The binder covers an arginine-rich stretch of strands, loops and helix on the DNA ligase D 3'-phosphoesterase domain-containing protein from a Planctomycetota bacterium. It is a 90-residue helical minibinder that meets this surface mainly through its second helix. All structures and changes in binding described here are predicted rather than measured.

Target sequence, possibly one domain of the protein: MDGSPRAFVVQEHQVAPGDLHYDLMIEAGEVLVTFQLDEAPRAEGVVGRRSFDHRRRYLDYEGPISQDRGEVRIWDRGQVEDLEGDPRASSYRLRFSGRRLRGEWALHEAGERVRLARESA

Starting binder, which is the current lead at the outset: MSSSENLSEEEQERIAKQILELFEKRYEENKERLAEAGISKKEVKNAGDQAVSFYEDNKEGKTAEEAVKAAYEHMSDPLFKRIYRILFLQ

Modelled complex:
């Protein structure tokens, strides 16, 4: 008997032409645990930083960001299963069921950075 | 618990704009200290954007300074915390 899977979204935030980052948001109760990633997720790994919790409404938001801070689009969305740990752990193994992100991945926090990478089978 | 939820939408937008202006002003005032700490202008701008996003989600604070402090107290990003300490604590 497993628990309910968590919703996730990856938002592409286009701040300006050629200036973008990706926000991975994973449901944890009433909030979305958020990681600001420097690049679109890749199997080899990408780095980023843990950010503040966002409200759940961001799971399906697309559009402008206030104060001329650019525009967001959904890059991927779906569900994740916890394999080891949870979104707040410094070492978190998870299985994505998204349109782009699939399979087993890990988020590891070290110092001021986090790294998201696909795990080898 | 200083909340701005009862402020008009216009007043909330003014606070959000003032947060960005505050980060820009404090960046200019602290350029040398930021450079010595290895913190770029882009990283400071990103911290300001994060503070505005936090304010818009939580509506905490009735001034820009209060809103940024609320973000600091709830933000776990170590870079944001280092930037806040340089810009707002002496």
């Amino acid at each position: 008997m497993d628990g309910s899977p968590r919703a996730f979204v990856v938002q592409e935030h286009q701040v300006a032409p050629g200036d973008l980052h990706y926000d991975l948001m994973i449901e944890a109760g009433e909030v979305l645990v958020t990681f600001q990633l420097d690049e679109a997720p890749r199997a080899e790994g990408v780095v980023g930083r843990r950010s503040f919790d966002h409200r759940r409404r961001y799971l399906d938001y697309e559009g402008p960001i206030s104060q001329d801070r650019g525009e967001v689009r959904i890059w991927d969305r779906g569900q994740v299963e916890d394999l080891e740990g949870d979104p707040r752990a410094s070492s978190y193994r998870l299985r994505f069921s998204g349109r782009r992100l699939r399979g087993e991945w890990a988020l590891h926090e070290a110092g001021e950075r986090v790294r998201l990478a696909r795990e080898s089978a | 618990m200083s909340s701005s939820e009862n402020l008009s939408e216009e007043e909330q937008e003014r606070i959000a704009k003032q947060i960005l202006e505050l980060f820009e002003k404090r960046y200019e005032e602290n350029k040398e200290r930021l450079a010595e700490a290895g913190i770029s202008k882009k990283e400071v701008k990103n911290a300001g954007d994060q503070a505005v996003s936090f304010y818009e989600d939580n509506k905490e604070g009735k001034t820009a300074e209060e809103a940024v402090k609320a973000a600091y107290e709830h933000m776990s990003d170590p870079l944001f915390k280092r930037i806040y300490r340089i810009l707002f604590l002496q």

Trial 1 is E13D/V52E, which per the model probably lowers affinity sharply. In the current lead, binder Glu13 in helix 1 has a backbone hydrogen bond with target Gln67, and binder Val52 in helix 2 rests against target Arg69. The mutant cannot be placed reliably, so its contacts are unknown, and neither mutation can be singled out.

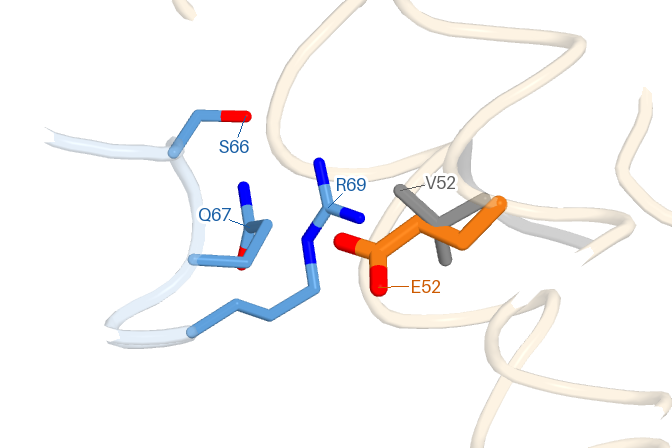
V52E is shown near target Ser66, Gln67 and Arg69, with the old side chain gray, the new one orange and target residues blue. Throughout, dashed lines are the polar contacts of just the one model drawn; some don't hold up in repeat predictions, and the text doesn't count them.

Trial 2, A16L, is predicted to be detrimental to binding. Both alanine and leucine at this helix 1 position touch target Gln67. The extra bulk finds no new partner and may crowd the polar loop.

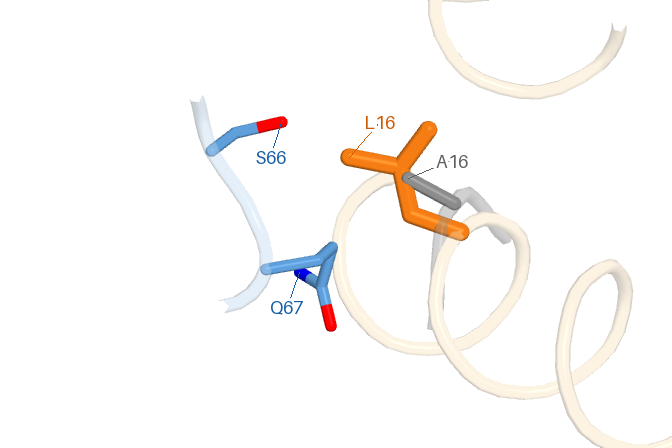
A16L is shown beside target Ser66 and Gln67.

In trial 3, our model estimates that S4A leaves binding about the same. Neither side chain in this N-terminal loop keeps contact with the target, so the hydroxyl has no evident interface role.

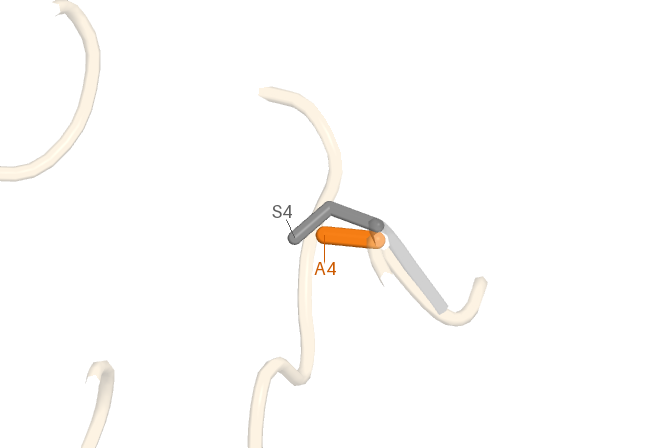
S4A is shown with no target residue close enough to draw.

Trial 4 is Y55F, which per the model probably does not alter affinity. Although it lies in helix 2, binder position 55 has no lasting contact with the target as either tyrosine or phenylalanine.

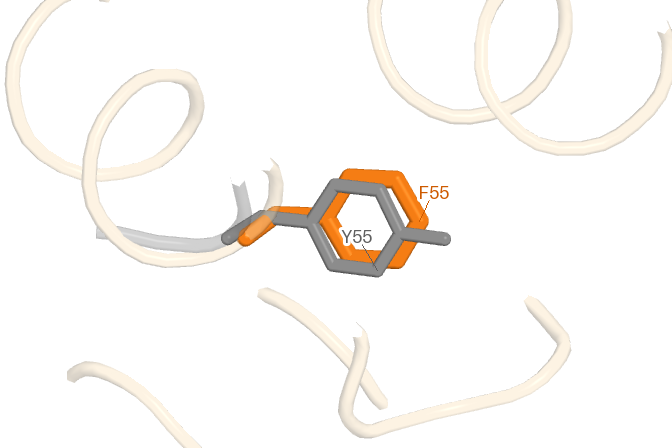
Y55F is shown with no target residue in drawing range.

In trial 5, D77E is computed to be neutral for binding. The binder's loop aspartate only grazes target Arg49 and Arg50, whereas the longer glutamate reaches target Ser51 and Phe52 and hydrogen-bonds to the latter's backbone. Binder Gln50 also meets target Phe52, but binder Asp57 stops packing against target Tyr58, perhaps offsetting the gains. The starting design remains the current lead.

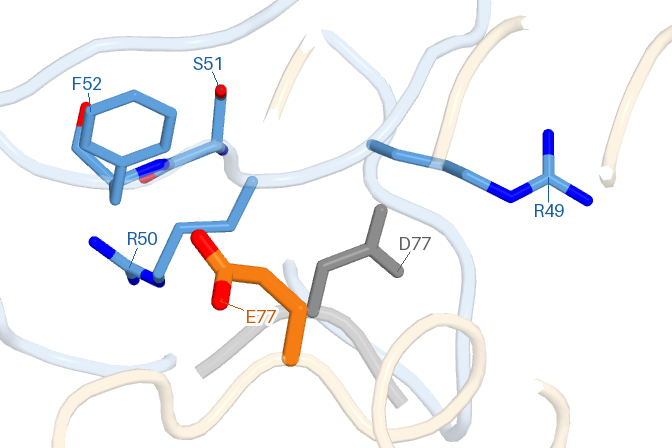
D77E is shown with target Arg49, Arg50, Ser51 and Phe52.

In trial 6, our model estimates that D49S boosts binding. Aspartate in helix 2 lies against target Arg69 and shares a backbone hydrogen bond with it. Serine keeps that bond and replaces the packing with a further hydrogen bond, while binder Gln50 settles against target Phe52. A small hydroxyl seems to fit here better than a carboxylate, even beside arginine. D49S is carried forward.

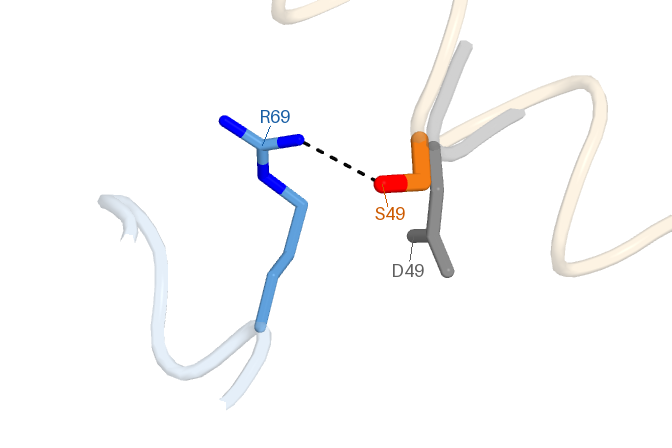
D49S is shown beside target Arg69.

Trial 7 is S49F, which per the model probably lowers affinity. Phenylalanine keeps the backbone bond to target Arg69 and contacts target Val15 and Arg69, but gives up serine's other hydrogen bond. The added nonpolar surface apparently does not make up for it.

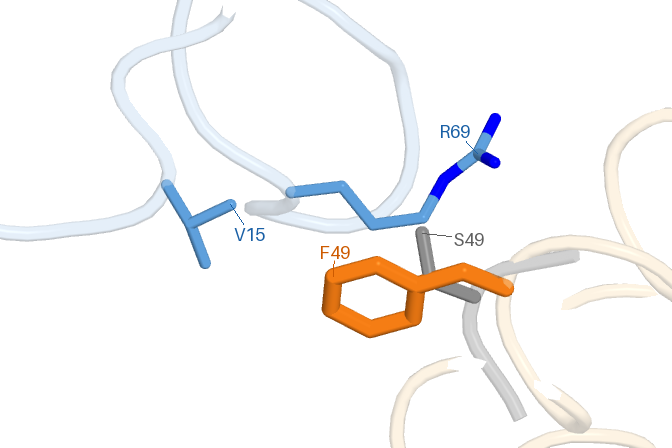
S49F is shown with target Val15 and Arg69.

In trial 8, E56N is expected to be detrimental to binding. Binder Glu56 in helix 2 hydrogen-bonds to target Ser66 and forms a salt bridge with target Arg69. Asparagine bonds to target Ser66 and Gln67 but loses the charge pair, the likely cost. Target Gln67 also loses contact with binder Leu20 and changes how it bonds to binder Glu13.

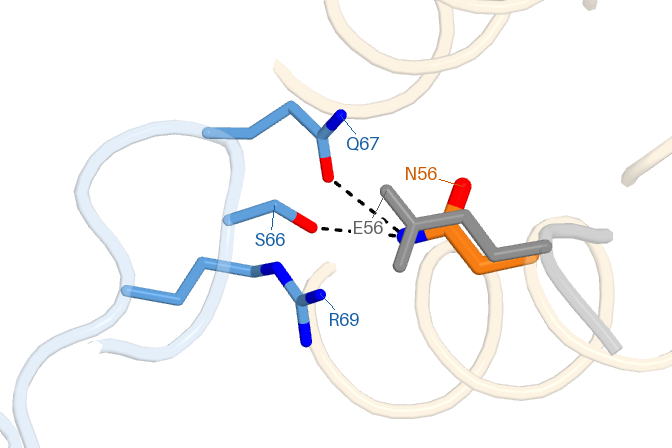
E56N is shown with target Ser66, Gln67 and Arg69.

In trial 9, our model estimates that L79S diminishes binding. Binder Leu79 in helix 4 leans on target Arg49, whereas serine scarcely reaches target Arg49 or Glu112. Arginine has a hydrocarbon stem beneath its charged tip, which leucine may cover better.

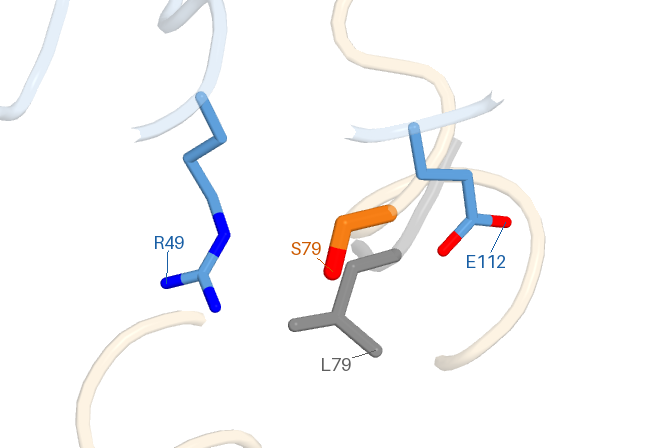
L79S is shown with target Arg49 and Glu112.

Trial 10 is S49V/E56L, which per the model probably lowers affinity greatly. Binder Ser49 and Glu56 are both polar partners of target Arg69, and the nonpolar side chains replacing them can offer no hydrogen bond or salt bridge. That is a plausible cause, but no dependable bound structure emerges, and the two effects cannot be separated.

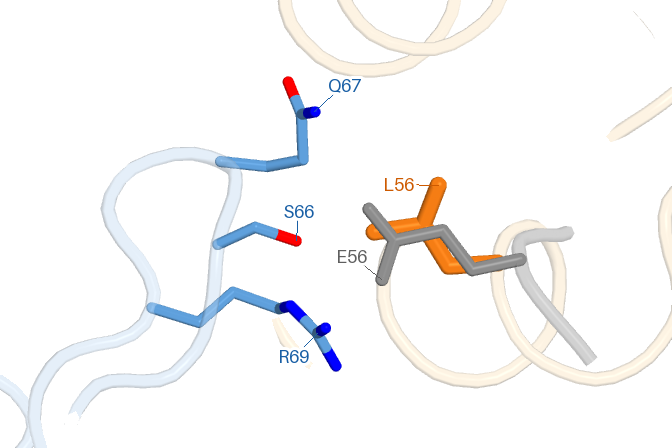
E56L is shown near target Ser66, Gln67 and Arg69.

In trial 11, S53P is predicted to be highly detrimental to binding. Binder Ser53 touches target Phe52 and hydrogen-bonds to target Arg69. The mutant docks differently, with proline against target Asp53, His54 and Arg55. Proline lacks the backbone amide hydrogen that a helix uses, so it may distort helix 2.

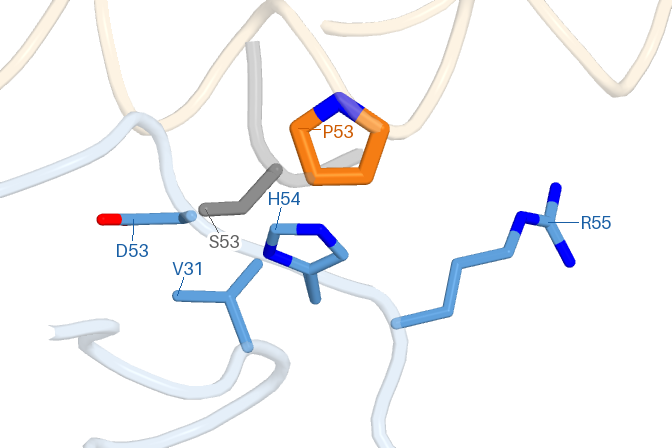
S53P is shown with target Val31, Asp53, His54 and Arg55, with the old binder laid onto the new pose.

In trial 12, our model estimates that L79D diminishes binding severely. Aspartate keeps leucine's contact with target Arg49 and adds a salt bridge to it, but also sits near the negative charge of target Glu112, which loses its salt bridge to binder Arg82. Repulsion and the loss of nonpolar bulk probably outweigh the new pairing.

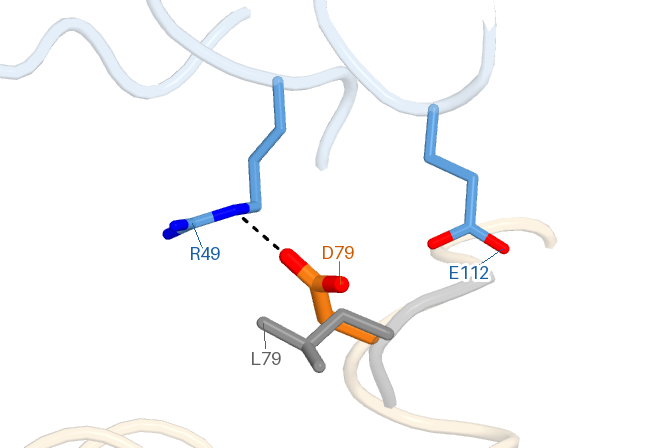
L79D is shown with target Arg49 and Glu112.

Trial 13 is S53D/M75S, which per the model probably boosts affinity. Binder Asp53 replaces serine's hydrogen bond to target Arg69 with a salt bridge, and leaves target Phe52 to touch and hydrogen-bond to target His54. Binder Ser75, in a loop, still touches target Phe52 as methionine does, and binder Ala71 and Phe80 now join it. The smaller residue may let them close around the ring, though neither mutation is tested alone. Both are carried forward.

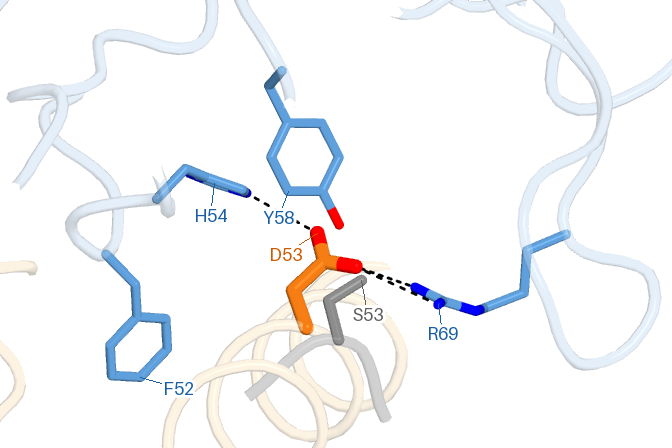
S53D is shown with target Phe52, His54, Tyr58 and Arg69.

In trial 14, P78L is computed to be beneficial for binding. Both residues lie against target Glu112, and the new contacts arise elsewhere: binder Asn46 hydrogen-bonds to target Arg49, and binder Asp77 settles against target Arg49 and Ser51. Removing proline from the start of helix 4 may let the adjoining loop seat better. P78L joins the current lead.

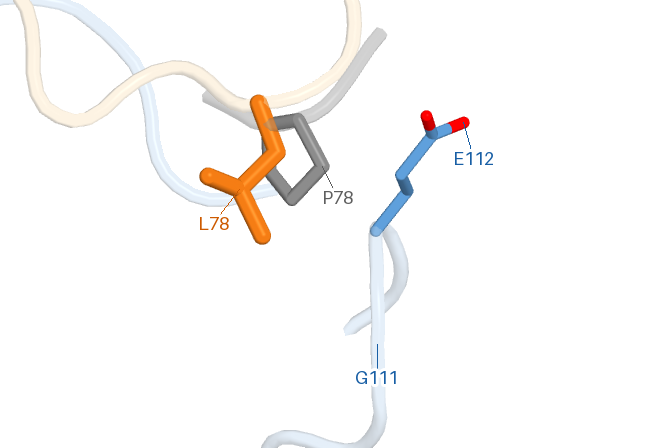
P78L is shown beside target Gly111 and Glu112.

In trial 15, our model estimates that A71G/F80Y leaves binding essentially unchanged. Glycine in helix 3 gives up most of alanine's contact with target Phe52, while tyrosine in helix 4 meets that ring as phenylalanine does. Binder Asp77 no longer packs against target Arg49. The effects may be small or may cancel, and the pair is not kept.

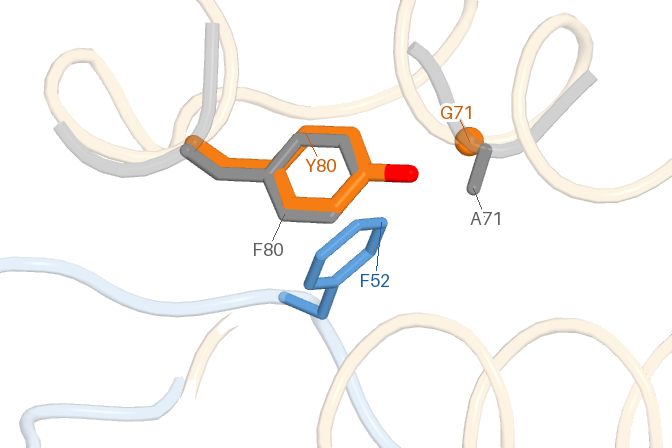
F80Y and A71G are shown with target Phe52.

Trial 16 is E13Q/S75M, which per the model probably lowers affinity steeply. Binder position 13 keeps its backbone bond with target Gln67, and binder position 75 still touches target Phe52. However, binder Asp53 loses its hydrogen bond to target His54, and target Arg49 loses its bond to binder Asn46 and its packing with binder Asp77. Methionine's bulk may displace these partners, but a contribution from E13Q cannot be excluded.

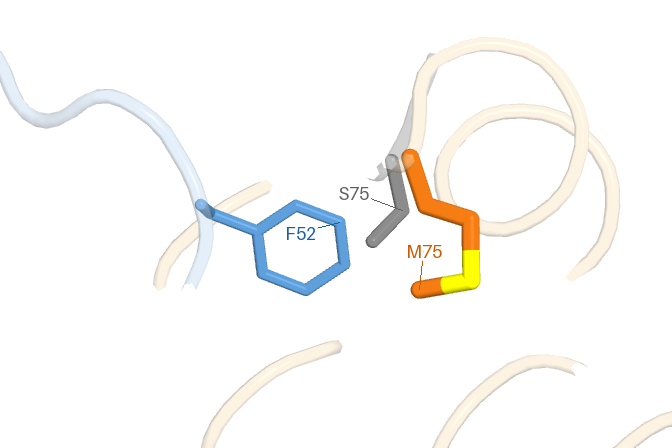
S75M is shown beside target Phe52.

In trial 17, D77L is predicted to be detrimental to binding. Binder Asp77 contacts target Arg49, Ser51 and Phe52, forming a salt bridge with the arginine. Leucine trades target Arg49 for Arg50. Binder Leu78 gains target Gly111, but binder Asn46 loses its bond to target Arg49, and binder Asp57 its salt bridge to target Arg57. The acid appears to anchor a polar network that packing cannot replace.

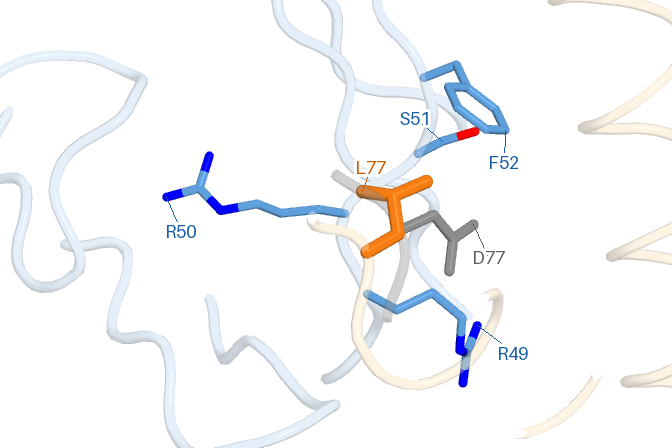
D77L is shown with target Arg49, Arg50, Ser51 and Phe52.

In trial 18, our model estimates that Q50R does not appreciably change binding. Binder Gln50 in helix 2 hydrogen-bonds to target Ser51 and touches target Phe52. Arginine retains both, adding hydrogen bonds to target His21, Gln36 and His54 and a salt bridge to target Asp23. Its charge also approaches target Arg49, which may cancel the benefit. The mutation is not kept.

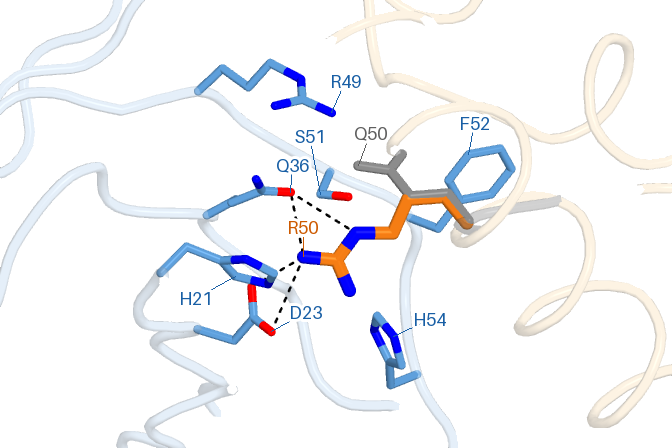
Q50R is shown with target His21, Asp23, Gln36, Arg49, Ser51, Phe52 and His54.

The best design overall carries D49S/S53D/M75S/P78L and is predicted to bind far better than the starting binder.

Final sequence: MSSSENLSEEEQERIAKQILELFEKRYEENKERLAEAGISKKEVKNAGSQAVDFYEDNKEGKTAEEAVKAAYEHSSDLLFKRIYRILFLQ

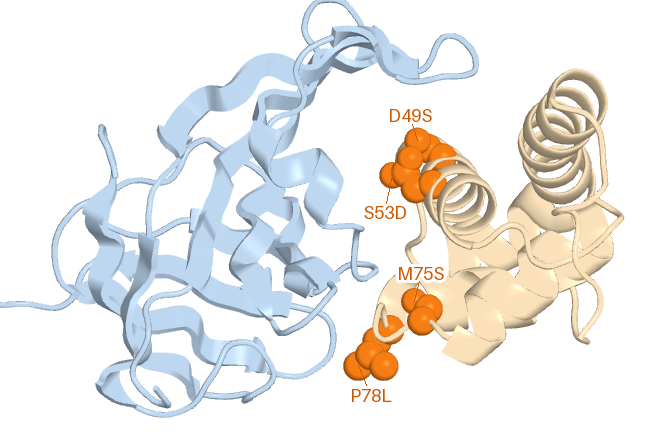
The whole final complex is shown with the target pale blue, the binder pale orange and the side chains that differ from the start as orange spheres.

The predictions favor a binder whose helix 2 surrounds target Arg69 with polar partners: a small hydroxyl at binder position 49 and acids at 53 and 56, which also reach target His54 and Ser66, respectively. Around target Phe52 they favor close packing by binder Gln50, Phe54, Ala71 and Phe80, with a small residue at 75, although the gain from Ser75 is seen only together with Asp53. Toward target Arg49 and Glu112, they favor an acid at binder position 77 and leucines at 78 and 79, with binder Asn46 and Arg82 supplying polar contacts.

The predictions disfavor proline within helix 2 at position 53, bulky side chains at binder positions 16 and 49, loss of the acids at 56 or 77, and a small polar or acidic residue at 79. Extra contacts alone do not ensure better predicted binding, especially when a new salt bridge also brings like charges together.